# Reading a nanobody interface on a DUF2294 protein

The surface this nanobody covers is mostly helical, with phenylalanines and small aliphatic side chains among several charged residues. It belongs to a DUF2294 family protein from a Solirubrobacterales bacterium. Nothing here is measured: structures and outcomes alike are computed predictions.

Target sequence: MSVQSGGTAGEAAAAEPREDVARSELQELAAAMVRFYKDAFGRGPTRARAYYVGSDTVIVLLEHSLTVAESNLAVLGEHQRLRDARVFFHYAVEGEMRSLVERVLGRRTVAFVSGIDTRQDLAAEIFTLAPEPDRGGRPR

Starting nanobody: QVQLVESGGGLVQAGGSLRLSCAASGSIFKSYFMGWYRQAPGKQRELVAAILRNGITAYADSVKGRFTLSRDNAKNTVYLQMNSLKPEDTAVYYCNVLDEGEYWGQGTQVTVSS

The predicted pose of the binder on its target:
């Protein structure tokens, strides 16, 4: 007897809907973050990847999100100033990013950490998540 | 090419207000960033307030609640309303635009007397 909600009923080998759901919502989160970056900063990253880490953390990595002007600053060696300005903006839009994560994942966010490697053009948006109120509602 | 002209600086008593303007000569329609830095004597230039392409504004903690940034796209102009000014706000204020390149104004002096 398995207790499944909206998932596939079947044997263990055929019953992997939770992994598919997690992969689907991470893909949706990555895509949503790309659109948000483009809207906020004028250019979306060319690639985004999202991962759960343990039961309470999600990480979104965004590649190649610097604009042409920002890339020129990086070439000129202005890395510290560029990093400071980008992080300034990442935290200014924290509320919007938290709302996006909460809407896509259906979980509340607790902590937010943001940064960027201006040499590799890689931004990271890291969220910790409150305990899932109904985590037992979708048994495996 | 973009040229930036700041105006609105001056001498004001603590608790007073000033409104800075930054007018751009040229198209900044797709600018990622329009904003204000300031530099006090002997200190590093610091980002004070900026507006993103989508209209979201950001402020340094030291000015939140006192400064308000707005943008008039029809006039290619960004405004910084500075209220409840403190002597610590004394600095040269520079307009900055990041678009195809980076552009700076020549600066406008703000002096807040106690």
């Amino acid at each position: 007897m398995s207790v499944q909600s909206g998932g596939t009923a079947g044997e263990a080998a055929a019953a992997e809907p939770r992994e598919d759901v997690a992969r689907s919502e991470l893909q949706e989160l990555a895509a949503a973050m790309v659109r948000f970056y483009k809207d906020a900063f004028g250019r979306g990253p060319t690639r985004a990847r999202a991962y759960y880490v343990g039961s309470d953390t999600v990480i979104v990595l965004l590649e190649h999100s610097l604009t042409v002007a920002e890339s020129n600053l990086a070439v000129l060696g202005e890395h510290q100033r560029l990093r400071d300005a980008r992080v300034f903006f990442h935290y200014a839009v924290e509320g919007e990013m938290r709302s996006l994560v909460e809407r896509v994942l259906g979980r509340r966010t607790v902590a937010f950490v943001s940064g960027i490697d201006t040499r590799q053009d890689l931004a990271a948006e890291i969220f910790t998540l409150a305990p899932e109120p109904d985590r037992g509602g979708r048994p495996r | 090419q973009v040229q930036l002209v700041e105006s609105g600086g001056g001498l004001v008593q603590a608790g007073g207000s000033l409104r800075l303007s930054c007018a751009a000569s040229g198209s900044i329609f797709k600018s990622y960033f329009m904003g204000w830095y300031r530099q006090a004597p002997g200190k590093q230039r610091e980002l004070v307030a900026a507006i993103l392409r989508n209209g979201i504004t950001a402020y340094a903690d030291s000015v939140k609640g006192r400064f308000t940034l707005s943008r008039d796209n029809a006039k290619n102009t960004v405004y910084l309303q500075m209220n409840s000014l403190k002597p610590e706000d004394t600095a040269v204020y520079y307009c900055n635009v990041l678009d195809e390149g980076e552009y700076w104004g020549q600066g406008t002096q703000v002096t807040v007397s106690s």

Numbering runs sequentially along each chain, not by an antibody scheme. Initially, the binder's CDR1 touches target Phe41, Thr67 and Phe89, while framework Leu47 rests on target Ala85 and Phe88. CDR2 spans the target's Asp39 to Gly42 stretch and its Phe89 helix, and CDR3 covers target Ala69, Glu70, Leu73 and Arg81. Each round modifies the running best.

## The Ala69 patch and the Phe89 helix

Round 1 combines A58S, L98R and G101L, and the predicted effect on binding is strongly unfavorable. Binder Ala58 starts against target Phe88 and Phe89, Leu98 lies on target Ala69, Glu70 and Leu73, and Gly101 grazes Ala69. The variant has no reliable placement, possibly because two nonpolar contacts receive polar or charged groups.

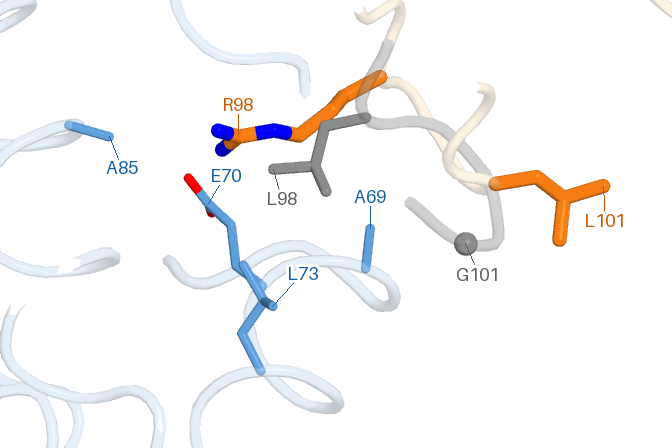
L98R and G101L, with old side chains gray, new ones orange, and target Ala69, Glu70, Leu73 and Ala85 blue. Only one of the repeated predictions is pictured each time, with dashes for its possible hydrogen bonds; the text counts only contacts that most of the models share.

In round 2, the Y32F, Y59I and E102Y variant is expected to bind far less tightly than the running best. Its position is uncertain, but the swaps remove the hydroxyl of binder Tyr32, beside target Phe41 and Thr67, and the charge that pairs Glu102 with target Arg81. Either loss could matter. Binder Tyr59 only brushes target Phe88.

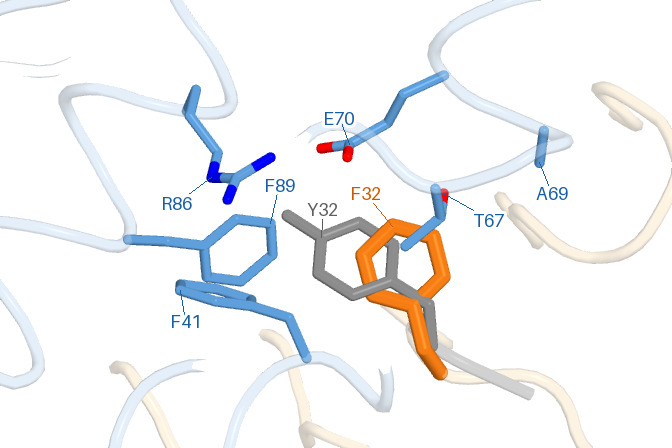
Y32F among target Phe41, Thr67, Glu70 and Phe89.

Should round 3's N54S, A58W and Y59I be adopted, the target is predicted to be held much more weakly. No dependable complex emerges. Serine may be too short to keep binder Asn54's hydrogen bond to target Asp39, and tryptophan may not fit where Ala58 meets the target's phenylalanines.

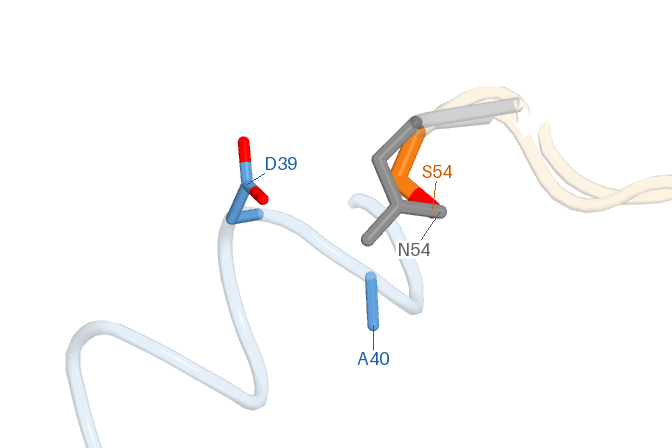
N54S near target Asp39 and Ala40, with the variant laid onto the earlier pose.

If A50I, I56M and T57V, the round 4 swaps, are tested, they are expected to finish far behind the running best. Beforehand, binder Ala50 sits on target Phe89, Ile56 on target Val93 and Glu96, and Thr57 hardly reaches target Ala92. Crowding of Phe89 is plausible, though the new geometry is too uncertain to tell.

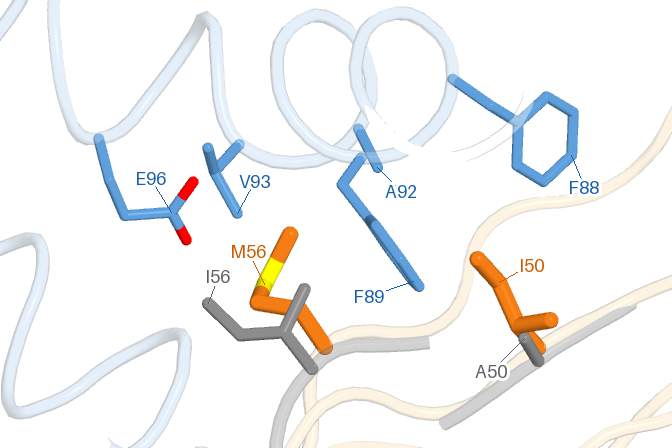
I56M and A50I beside target Phe88, Phe89, Val93 and Glu96.

## Around target Phe41 and Arg81

For round 5, F33I and D99G, the computed effect on binding is strongly unfavorable. The binder gives up an aromatic ring against target Phe89 and a CDR3 aspartate that just skims target Ala69. Without a trustworthy placement, there are no new contacts to interpret.

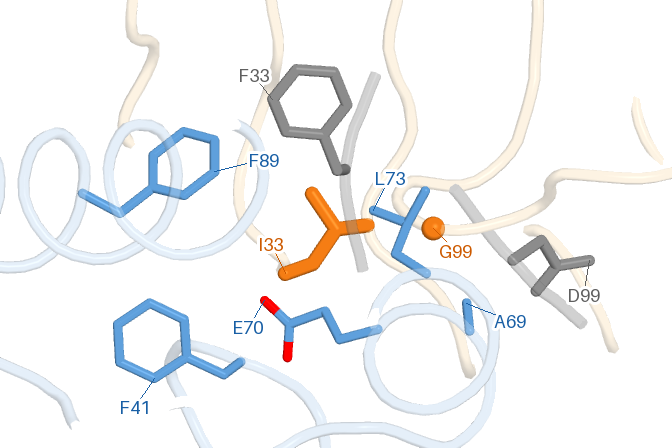
F33I and D99G with target Phe41, Ala69, Leu73 and Phe89.

Round 6's I56P, D99E and E102P variant is predicted to bind less tightly than the running best. Binder Pro56 loses the packing on target Val93 and Glu96, and Pro102 trades the Arg81 salt bridge for contact with target Leu76 and Glu78. Binder Arg53 and Asn54 also lose packing. The gains, including Glu99 against target Ala69 and hydrogen bonds to Arg81 from binder Asn96 and the Gly101 backbone, apparently fail to compensate.

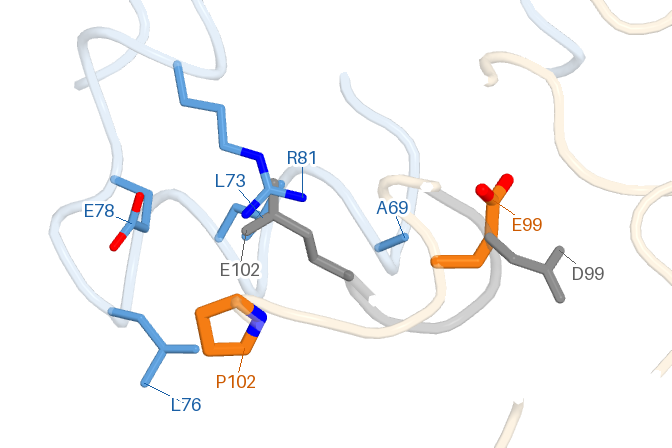
E102P and D99E near target Ala69, Leu76, Glu78 and Arg81, with the old binder laid onto the new pose.

With S31K, F33I and D99G adopted in round 7, the target is expected to be held more tightly. Binder Ile33 reaches both target Phe41 and Phe89, whereas phenylalanine rests on Phe89 alone. Yet only S31K separates this design from round 5, so it makes the difference in this background. Neither serine nor lysine there touches the target steadily, leaving the reversal unexplained by contacts. All three swaps carry forward.

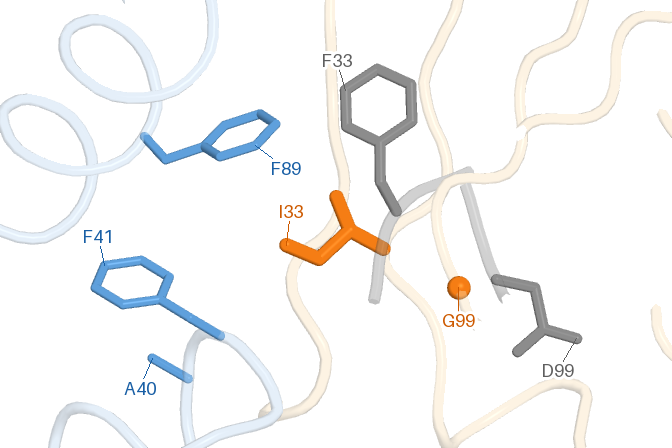
F33I and D99G with target Ala40, Phe41 and Phe89.

## CDR2, from target Ala40 to Glu96

If round 8's L52G, G99S and G101D are tested, they are predicted to fall far behind the running best. The binder no longer settles convincingly. Its positions 99 and 101 only graze target Ala69 beforehand, but Leu52 nestles against target Ala40, Phe41 and Phe89. Deleting that hydrophobic side chain is the likeliest cause.

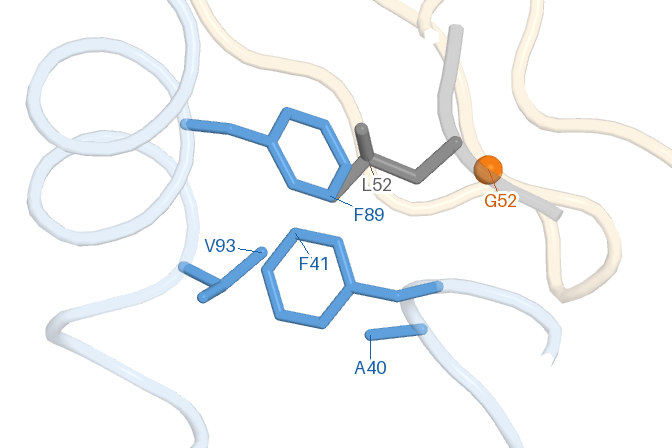
L52G beside target Ala40, Phe41, Phe89 and Val93.

Round 9 pairs F29I with I56L, and the modelled effect on binding is strongly favorable. Binder position 29 has no lasting target contact either way, and Leu56 keeps isoleucine's partners, target Val93 and Glu96. A backbone hydrogen bond between binder Asn54 and target Asp39 even disappears. Leucine's branching may suit the helix better, but the contacts do not account for so large a gain. Both swaps join the running best.

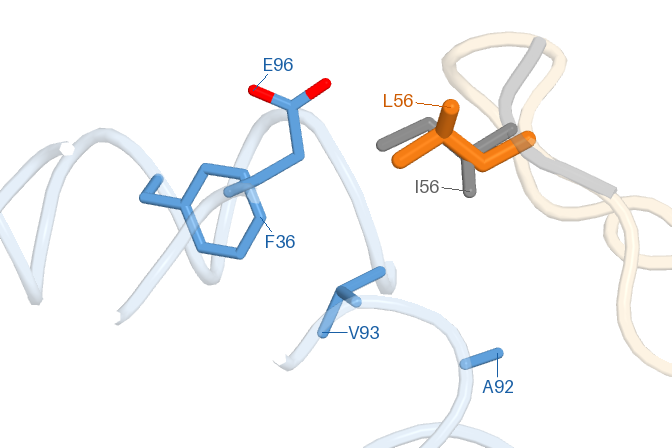
I56L against target Phe36, Ala92, Val93 and Glu96.

The R53M, Y59I and E100V variant of round 10 is expected to bind far less tightly than the running best. Binder Met53 keeps arginine's backbone hydrogen bond to target Ala40, while positions 59 and 100 remain marginal. Elsewhere, despite some added contacts, binder Ala58 leaves target Ala92, and Glu102 leaves target Leu73 and approaches target Glu78. Repulsion between those glutamates may contribute.

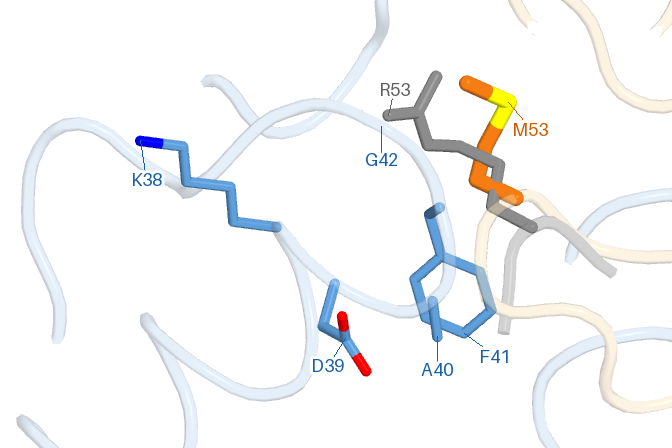
R53M along target Lys38, Asp39, Ala40, Phe41 and Gly42.

Should A50L, N54K and G101W be adopted in round 11, the predicted grip on the target becomes much weaker. All three add bulk: at binder position 50 against target Phe89, at 54 against target Asp39 and Ala40, and at 101 near target Ala69. Any could cause crowding, and no clear binding arrangement remains to distinguish them.

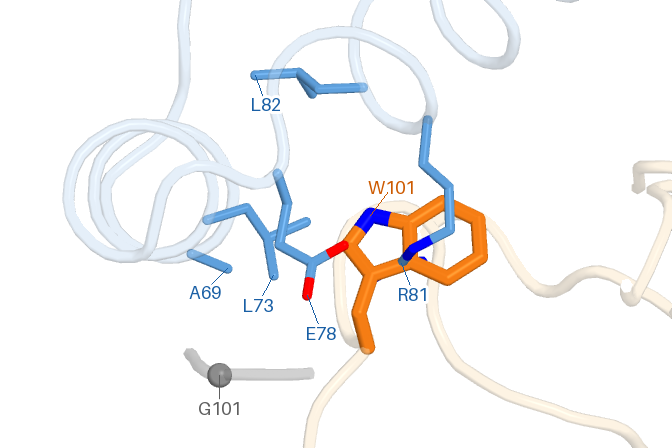
G101W near target Ala69, Leu73 and Arg81, with the variant laid onto the earlier pose.

## Target Phe88 and the backbone near Asp39

Put to the test, round 12's M34S, Y59F and G101A are expected to come out ahead of the running best. Binder position 34 stays without steady contact, Phe59 still just brushes target Phe88, and Ala101 does the same with target Ala69. The new interaction is a hydrogen bond from binder Arg53 to the target's Asp39 backbone, suggesting an indirect effect that cannot be assigned to one swap. All three are kept.

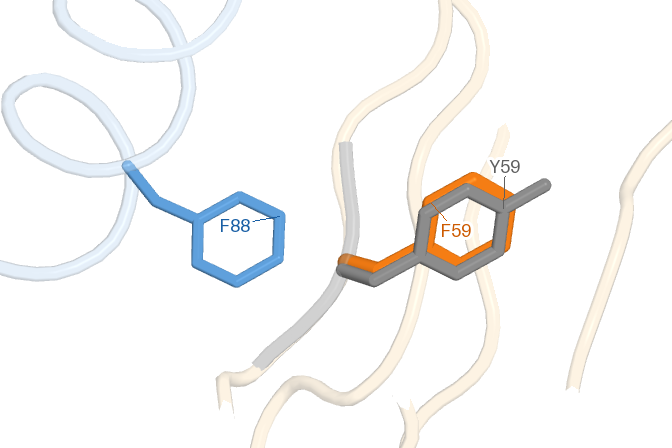
Y59F next to target Phe88.

Round 13 brings R53L, L98F and G99T, with an unfavorable predicted effect on binding. Binder Leu53 retains the main-chain bond to target Ala40 and packs locally, but cannot supply arginine's hydrogen bonds to the target's Lys38 and Asp39 backbone, a likely cost. Binder Phe98 keeps target Ala69 while exchanging Phe89 for Glu70 and Leu73. Binder Thr99 stays peripheral.

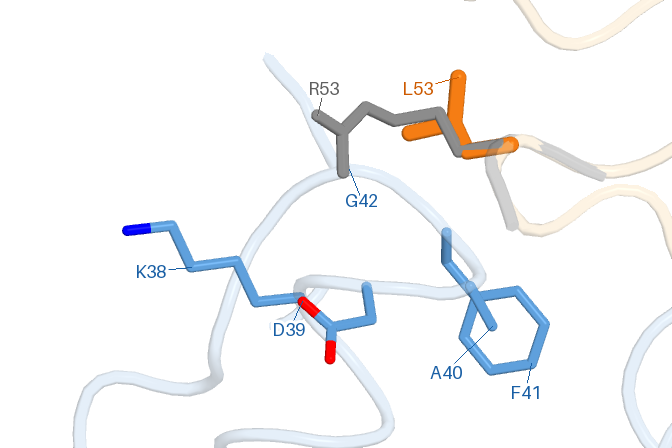
R53L beside target Lys38, Asp39, Ala40, Phe41 and Gly42.

## Target Phe89 and its neighbors

In round 14, the L56Q and L98F variant is predicted to bind less tightly than the running best. Binder Gln56 still meets target Val93 and Glu96, though a polar amide may suit valine poorly. Binder Phe98 keeps target Phe89 but trades Ala69 for Leu73. L98F now features in two setbacks, each time alongside other swaps.

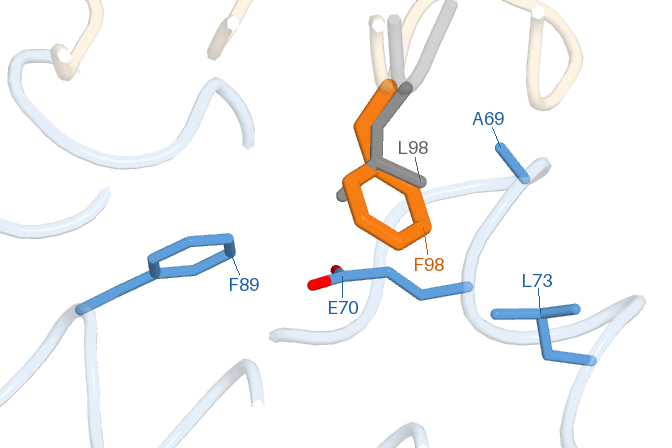
L98F among target Ala69, Glu70, Leu73 and Phe89.

Should round 15's I33N, L56P and E102K be adopted, the target is expected to be held far more weakly. The complex is poorly defined, and each swap is suspect. Asparagine puts a polar group by target Phe41 and Phe89, proline constrains the binder's backbone opposite target Val93, and lysine reverses the charge facing target Arg81.

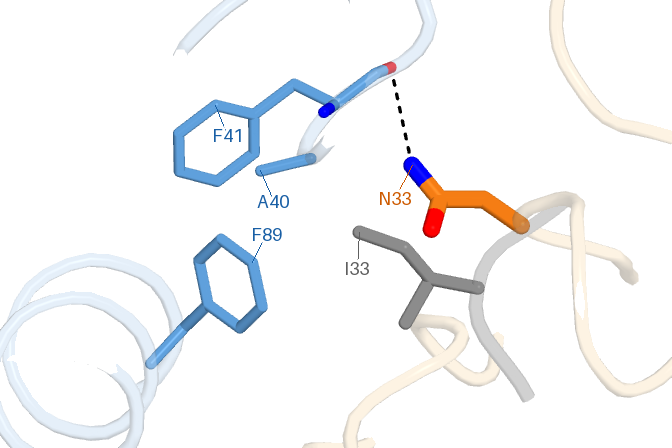
I33N near target Ala40, Phe41 and Phe89.

If A50K, L52Y and R53Y from round 16 are tested, they are predicted to trail the running best badly. Again no credible placement appears. Lysine would bring a long, charged chain to target Phe88 and Phe89, binder Tyr52 may overfill leucine's space, and Tyr53 removes the arginine group that bonds to the target's backbone.

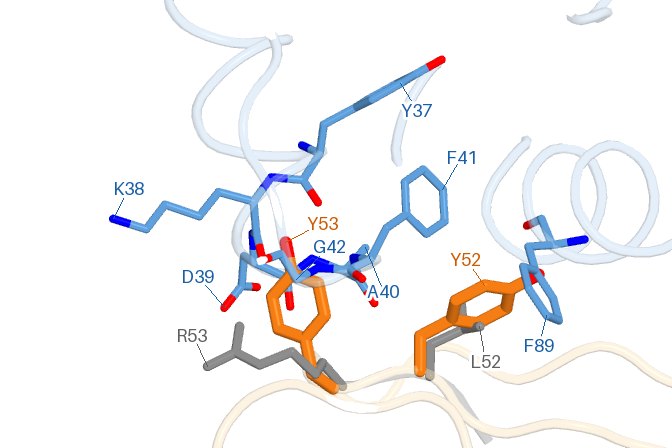
R53Y and L52Y near target Lys38, Asp39, Phe41 and Phe89, with the variant laid onto the earlier pose.

## The whole interface

The overall best is the round 12 design, predicted to bind far better than the start, with a confidently modelled interface. It carries F29I, S31K, F33I, M34S, I56L, Y59F, D99G and G101A.

Final nanobody: QVQLVESGGGLVQAGGSLRLSCAASGSIIKKYISGWYRQAPGKQRELVAAILRNGLTAFADSVKGRFTLSRDNAKNTVYLQMNSLKPEDTAVYYCNVLGEAEYWGQGTQVTVSS

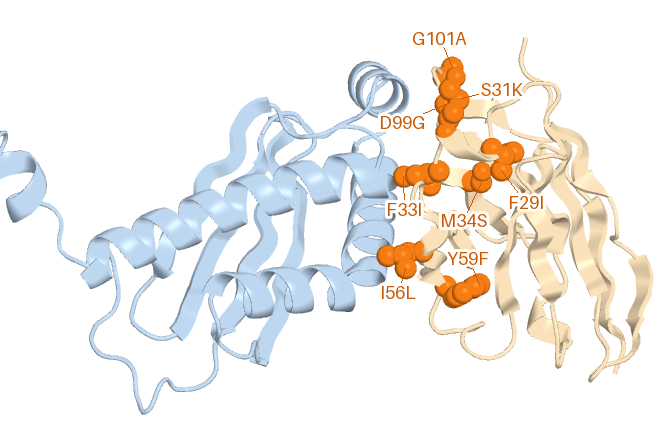
The final complex, with the target pale blue, the binder pale orange and side chains that differ from the start as orange spheres.

The predictions favor aliphatic packing around target Phe41, Phe88 and Phe89, supplied by binder Ile33, Leu47, Leu52 and Leu98, with small alanines at 50 and 58. Binder Leu56 extends that surface to target Val93 and Glu96. The favored polar partners are binder Arg53 and Asn54 along the target's Lys38 to Ala40 backbone, and binder Glu102 opposite target Arg81. Binder Lys31 helps alongside Ile33 and Gly99 despite lacking steady contact.

On the binder, the predictions disfavor bulk at 50, glycine or tyrosine at 52, proline at 56, isoleucine at 59, and replacing Arg53, Asn54, Ala58, Leu98 or Glu102. These swaps all come in combinations, so treat each warning as an inference.